# Redesigning a minibinder for a DUF427 domain, mutation by mutation

Target, a bacterial DUF427 domain-containing protein: MSMRPPAQPPGPGQESVWDYPRPPRLEPFDGTITVELGGTVIASTDRGWRVLETSHPPTYYLPREAFAPGALRDAPGSSWCEWKGQARYYDLVTEARTAPQAAWTYPAPTRGFESIAGAIAVMAGQVDRCTVNGETVEPQPGGFYGGWITSWIVGPFKGVPGSMGW

Starting binder, an 80-residue minibinder: VKIIFEGDAFDLDDPADVERFRRSVDRRLREMERGPFTEAPAMQLEFLSFIFDVHLPELGKAFEQKMRSVFRRHGVAPFP

The two are predicted to dock like this:
Amino acid sequence: MSMRPPAQPPGPGQESVWDYPRPPRLEPFDGTITVELGGTVIASTDRGWRVLETSHPPTYYLPREAFAPGALRDAPGSSWCEWKGQARYYDLVTEARTAPQAAWTYPAPTRGFESIAGAIAVMAGQVDRCTVNGETVEPQPGGFYGGWITSWIVGPFKGVPGSMGW
Amino acid sequence: VKIIFEGDAFDLDDPADVERFRRSVDRRLREMERGPFTEAPAMQLEFLSFIFDVHLPELGKAFEQKMRSVFRRHGVAPFP
């Protein structure tokens, strides 16, 4: 049984990550998502997805078509998720800057995640700026997880020291 | 190899992470014995079988014994 930390109750229009489910839930997201690198917007969409999991800020997935031509370069490495399967990685590339292994995809997701097959998620801390509905996000703490924190998302968030097992 | 299990990240090339993963697996298996055996536990056991078969084979026998205990508790046939 995982110990739940004391969570701040969400105010109107806010979401607590401690109300998110485990196993995680995938849902469509109708807001506008942008990714900026090298002084340019390298991805933009209003048709994406969010993955919601207990203690994690949402992870946003963008359709591959939302990325500028040449912005995604295959990178080495993989990881395995019990729900989404094997992840593959991309460098994000512009003329001015390359962000190594800053993005990932699940080409053949399992159980309930079929809609994001081939869609791309980005580590916000490894690029210049990510936005949701025009708001600059903060990356999930700790550097291991790819959640995006916005003003309507309340924690505490997994990734801080002592948060293993959350 | 890197994995996500129960929302935690583990690097299975790091012995300390292998030990933390093993403890997380043991805790989850005990929960499975006590709770309902639904699609989510079944999918987790398939994932764990893959991990222990392919990436941690030296721990595979111990995991298999514990997994069989879960199946016996619920009257469920093991994986092929």

The site on the target centers on a strand, Ser79 to Cys81, that runs on into Glu82 and Trp83. Around it lie loops that contribute Arg22, Ser55, His56, Tyr145, Lys158 and Met164 to Trp166. It is a mixed surface, with two large tryptophans, an acidic glutamate and a basic lysine.

The starting binder lays its first strand along this one, with backbone hydrogen bonds from Lys2 and Ile4 to the target's Trp80, and from Ile4 to Glu82 as well. Its second helix adds Ala40, Met43, Gln44, Phe47 and Phe50 against the tryptophans. At the turn after the first strand, Gly7 offers its backbone to His56 and Lys158, and Asp8 forms a salt bridge with Lys158.

No lab measurement stands behind what follows: a structure prediction model built the complexes, and its interface score was used to call each effect.

## 1. Q44E and F50W

What if helix 2 swaps an amide for an acid at Gln44, and a phenylalanine for a larger tryptophan at Phe50? The variant is predicted to destabilize the complex, so the start remains the best design so far. Gln44 hydrogen-bonds to the target's Glu82 and rests on Trp83; Glu44 keeps Trp83 but places a negative charge near Glu82. That repulsion may be part of the cost. Trp50 still packs against Trp80, as Phe50 did, and the two mutations were not separated.

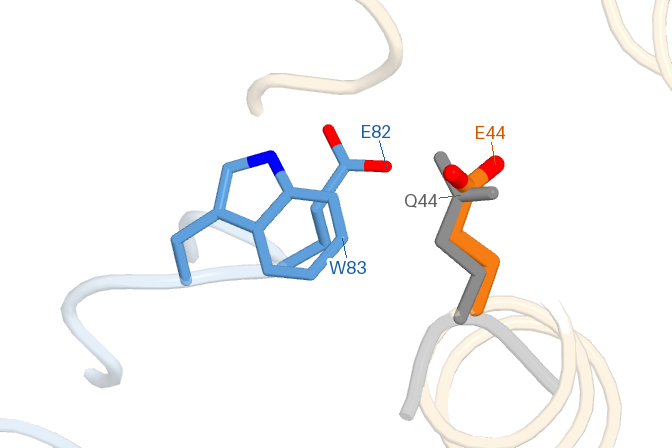
Close-up of Q44E, with the old side chain in gray, the new one in orange and the target's Glu82 and Trp83 in blue. Throughout, dashed lines are the polar contacts of just the one model drawn; the discussion ignores those that don't recur across predictions.

## 2. K2Y, F5Q and F47Y

Can the interface take two new tyrosines and a glutamine? This variant is inferior by the score, by a wide margin, and is dropped. In the best design so far, Lys2 pairs with Trp80 through its backbone, Phe5 lies against Glu82, and Phe47 covers Trp80, Cys81 and Glu82. The model no longer places the binder dependably, so new contacts can't be read. Putting polar groups where two phenylalanines sat may hurt, but no single mutation can be blamed.

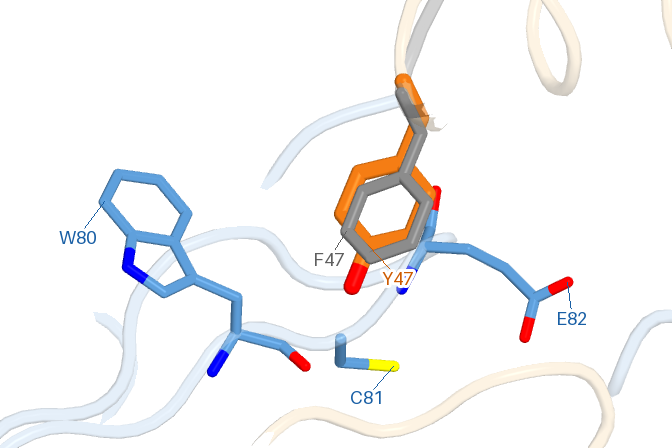
Close-up of F47Y, laid onto the earlier design's pose, with the target's Trp80, Cys81 and Glu82.

## 3. I4E

What does an acid do in the middle of the pairing strand, in place of Ile4? Predicted binding is stronger, and I4E is carried forward. The backbone hydrogen bonds to the target's Trp80 and Glu82 survive, as does the packing against Cys81, while the binder's Lys2 loses its touch on Ser79. The strand pairing evidently doesn't need isoleucine's side chain, but these contacts don't explain the gain.

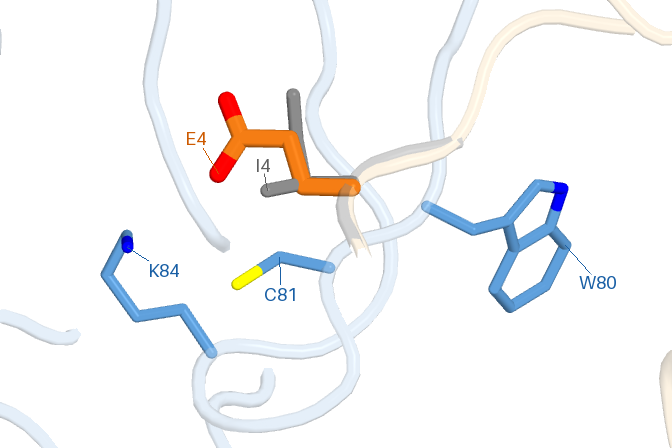
Close-up of I4E, with the target's Trp80, Cys81 and Lys84.

## 4. R23A and E64R

Do mutations away from the interface matter? Arg23 on helix 1 becomes alanine, and Glu64 on helix 3 becomes arginine. The pair is predicted to be helpful, and both mutations join the best design so far. Neither position has a steady contact with the target, before or after, so the interface offers no explanation, and the two can't be told apart.

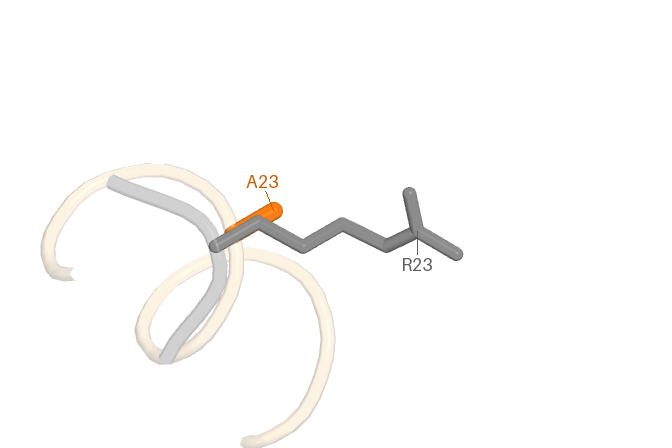
Close-up of R23A, with no target residue near enough to be drawn.

## 5. E6K, A40I and F50M

Would a lysine suit Glu6, whose negative charge sits near the target's Glu82, while helix 2 takes Ile40 and Met50? The variant is expected to be a far weaker binder, and none of the three is kept. Glu6 also gives a backbone hydrogen bond to Glu82, Ala40 packs on Trp83, and Phe50 on Trp80. On charge alone, lysine looks reasonable beside Glu82, yet the variant has no reliable predicted pose. The trial doesn't show which mutation does the damage.

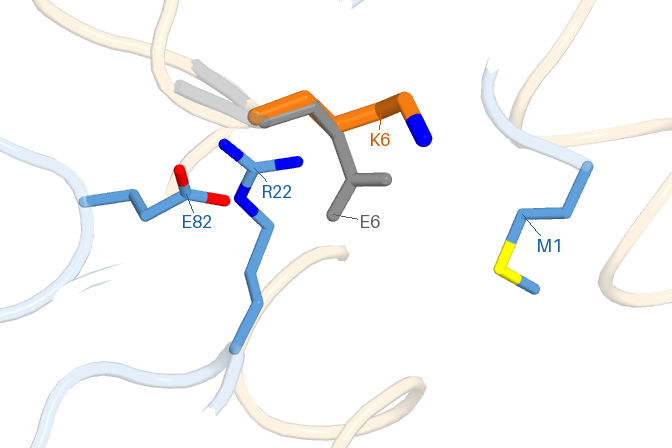
Close-up of E6K, with the target's Met1, Arg22 and Glu82.

## 6. G7N

Can the turn carry a side chain? With G7N alone, the complex is predicted to be strongly destabilized, so glycine stays. Gly7 uses its backbone to hydrogen-bond with the target's His56 and Lys158. Asparagine could add polar contacts, but here the model finds no pose it trusts. One possible reason is that a side chain crowds a spot that had none.

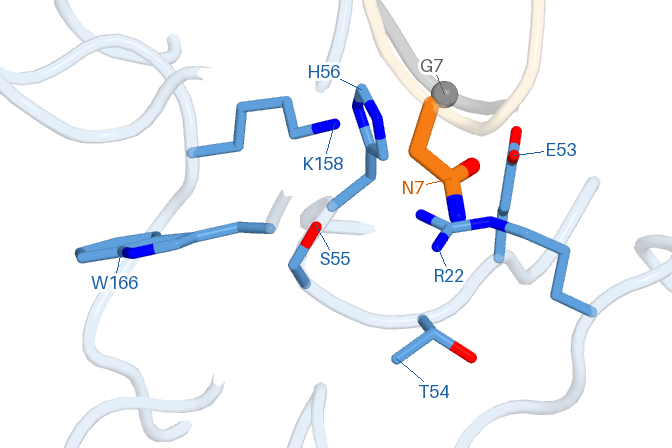
Close-up of G7N, laid onto the earlier design's pose, with the target's Arg22, Glu53, Thr54, Ser55, His56, Lys158 and Trp166.

## 7. A77F

What if Ala77, in the loop near the binder's C-terminus, becomes a bulky phenylalanine? The mutation is predicted to be very harmful and is not kept. Ala77 has no steady contact with the target, and the variant's own placement is uncertain. The contacts therefore can't say why a change here costs so much.

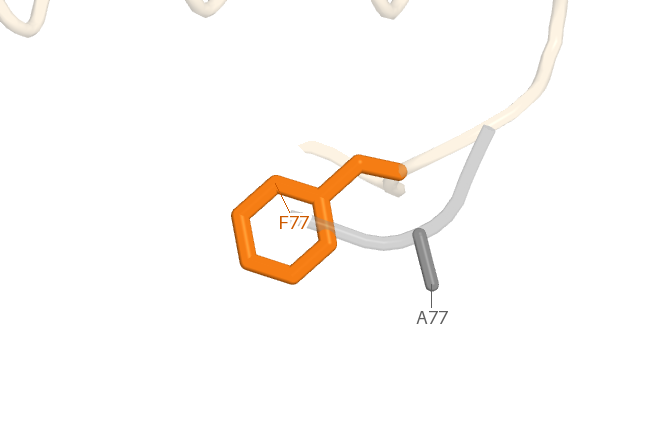
Close-up of A77F, laid onto the earlier design's pose, with no target residue near enough to be drawn.

## 8. F5E, M43Y and F47W

Could larger aromatics on helix 2 make up for an acid on the strand? By the score this variant is much inferior, and the best design so far stands. Phe5 lies against the target's Glu82, Met43 against Trp83, and Phe47 against Trp80, Cys81 and Glu82. Glu5 would bring a negative charge toward Glu82, a plausible problem. With no dependable pose and three mutations at once, that remains a guess.

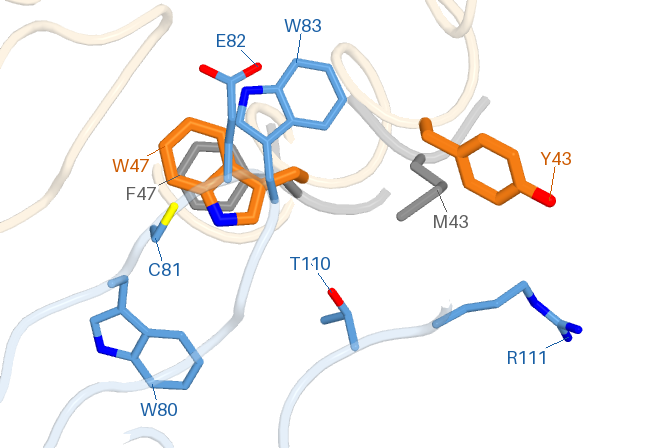
Close-up of M43Y and F47W, with the target's Trp80, Cys81, Glu82, Trp83, Thr110 and Arg111.

## 9. G7N and E33R

Does Asn7 fare differently alongside E33R on helix 1? Predicted binding is again much weaker, and neither mutation is kept. This time the contacts are readable. Asn7 hydrogen-bonds to the target's Ser55 and His56 and to the backbone of Trp166, and packs on Arg22 and Glu53. Its neighbor Asp8, though, loses its packing on Met164 and its hydrogen bond to the backbone of Gly165. Position 33 has no steady contact in either form. The new contacts at 7 may come at Asp8's expense.

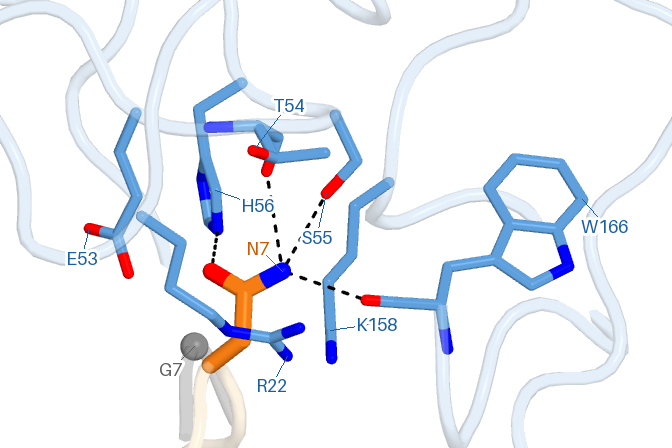
Close-up of G7N, with the target's Arg22, Glu53, Thr54, Ser55, His56, Lys158 and Trp166.

## 10. F47R

Is a hydrophobic side chain needed at Phe47? Replacing it with arginine is predicted to destabilize the complex severely, so Phe47 stays. It covers the target's Trp80, Cys81 and Glu82 from helix 2. Arginine is long enough to reach and could favor Glu82, but it probably pays for putting a charge where a greasy ring sat. The predicted pose is too uncertain to show more.

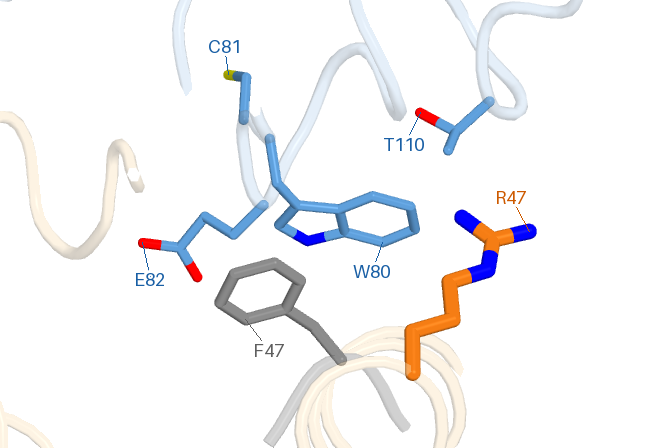
Close-up of F47R, with the target's Trp80, Cys81, Glu82 and Thr110.

## 11. G7N, F50I and V54E

What if Asn7 comes with two changes on helix 2, F50I and V54E? This variant is expected to be a stronger binder, and all three mutations are carried forward. Asn7 now hydrogen-bonds to the target's Arg22, Ser55 and His56 and to the backbone of Trp166, while its own backbone keeps Lys158. Ile50 still packs on Trp80, joined by the binder's Ile51, and Glu54 only grazes it. Asp8 gives up Met164, and Ala9 gives up Tyr145. Since G7N alone did badly, the gain seems to depend on the combination.

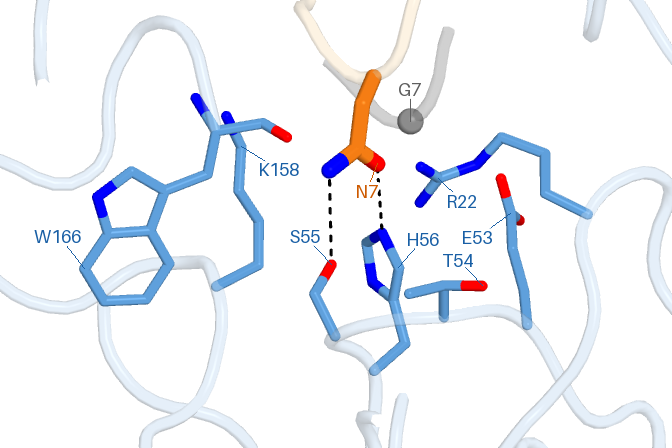
Close-up of G7N, with the target's Arg22, Glu53, Thr54, Ser55, His56, Lys158 and Trp166.

## 12. D8N and F47W

Can Asp8 lose its charge while Phe47 grows into tryptophan? The pair is predicted to be very harmful, and the best design so far keeps both residues. Asp8 forms a salt bridge with the target's Lys158, which a neutral asparagine can't do. Phe47 is the ring over Trp80. Either change could matter, and the pose is too unsure to tell.

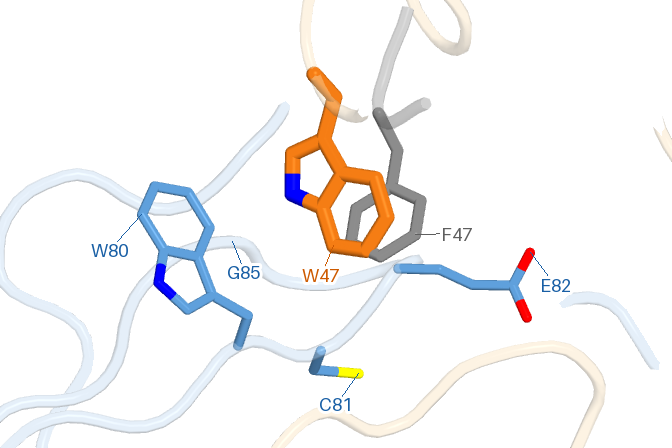
Close-up of F47W, with the target's Trp80, Cys81, Glu82 and Gly85.

## 13. N7G

Is Asn7 needed now that Ile50 and Glu54 are in place? Putting glycine back makes predicted binding far weaker, so Asn7 stays. The side chain's hydrogen bonds to the target's Arg22, Ser55, His56 and Trp166 disappear, and the binder's Ile3 and Ile50 lose their packing on Trp80. Regained contacts from Asp8 to Met164 and from Ala9 to Tyr145 don't make up for it. In this setting, the polar side chain appears to earn its place.

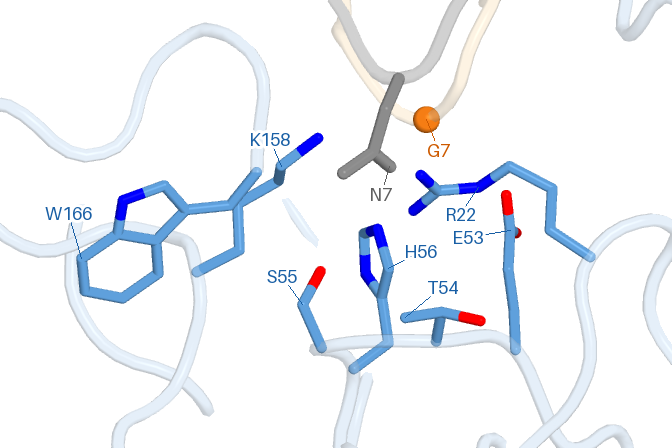
Close-up of N7G, with the target's Arg22, Glu53, Thr54, Ser55, His56, Lys158 and Trp166.

## 14. F5L

Will a smaller hydrophobic residue do at Phe5? Leucine is much inferior by the score, and Phe5 is retained. Leu5 scarcely meets the target's Glu82, probably because it is smaller and lacks the ring. Nearby, Asn7 loses its hydrogen bond to Arg22 while gaining packing on His56, and Asp8 loses the one to Gly165's backbone.

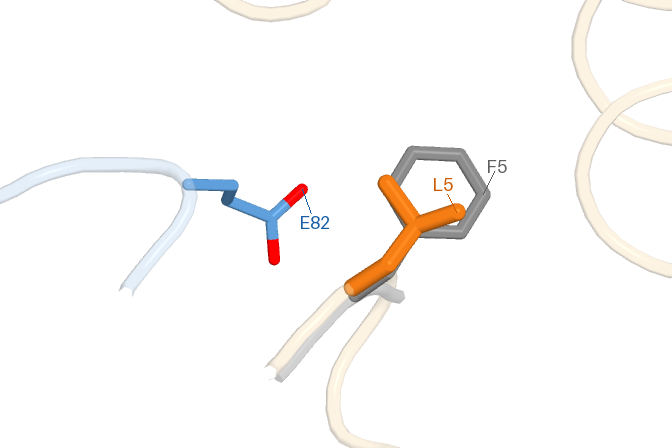
Close-up of F5L, with the target's Glu82.

## 15. F5L, E6S and D8Y

Do changes at Glu6 and Asp8 rescue Leu5? The triple variant is predicted to destabilize the complex badly, and the best design so far is unchanged. Ser6 removes a negative charge near the target's Glu82, but Tyr8 also removes the one that pairs with Lys158. F5L was already very costly alone, so the other two can't be judged, and the pose isn't dependable.

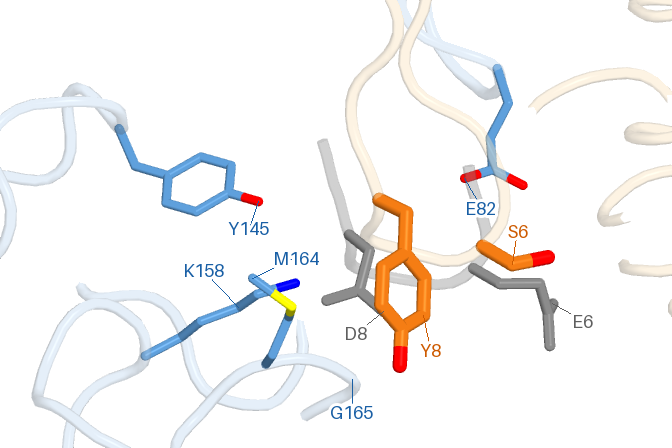
Close-up of E6S and D8Y, with the target's Glu82, Tyr145, Lys158, Met164 and Gly165.

## The design that comes out on top

The best design overall is the one from trial 11, carrying I4E, R23A, E64R, G7N, F50I and V54E. It is predicted to bind far more strongly than the start.

Final binder: VKIEFENDAFDLDDPADVERFRASVDRRLREMERGPFTEAPAMQLEFLSIIFDEHLPELGKAFRQKMRSVFRRHGVAPFP

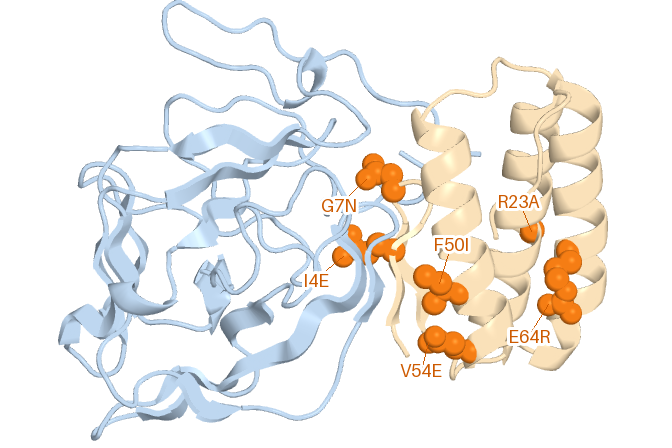
The whole final complex, with the target in pale blue, the binder in pale orange and the side chains that differ from the start as orange spheres.

## What this target wants from a binder

The predictions favor a strand that pairs, backbone to backbone, with the target's Trp80 and Glu82. Position 4 on that strand can be glutamate, since the pairing doesn't rely on its side chain. Position 5 wants phenylalanine against Glu82: leucine alone is very costly, and glutamine and glutamate appear only in losing combinations.

On helix 2, position 47 wants phenylalanine over Trp80 and Cys81. Arginine fails alone, while tyrosine and tryptophan fail only in company, so the case against them is weaker. Position 50 accepts isoleucine within the winning combination. Gln44 suits Glu82 and Trp83, and an acid there is a likely but unisolated risk.

At the turn, Asn7 reaches Arg22, Ser55, His56 and Trp166, but it helps only alongside Ile50 and Glu54, so it should be tested in context. Keeping an acid at position 8, facing Lys158, is sensible, though its replacements were never tried alone.

What to avoid is a charge in place of Phe47, a trimmed Phe5 and, for reasons the contacts don't reveal, bulk at Ala77.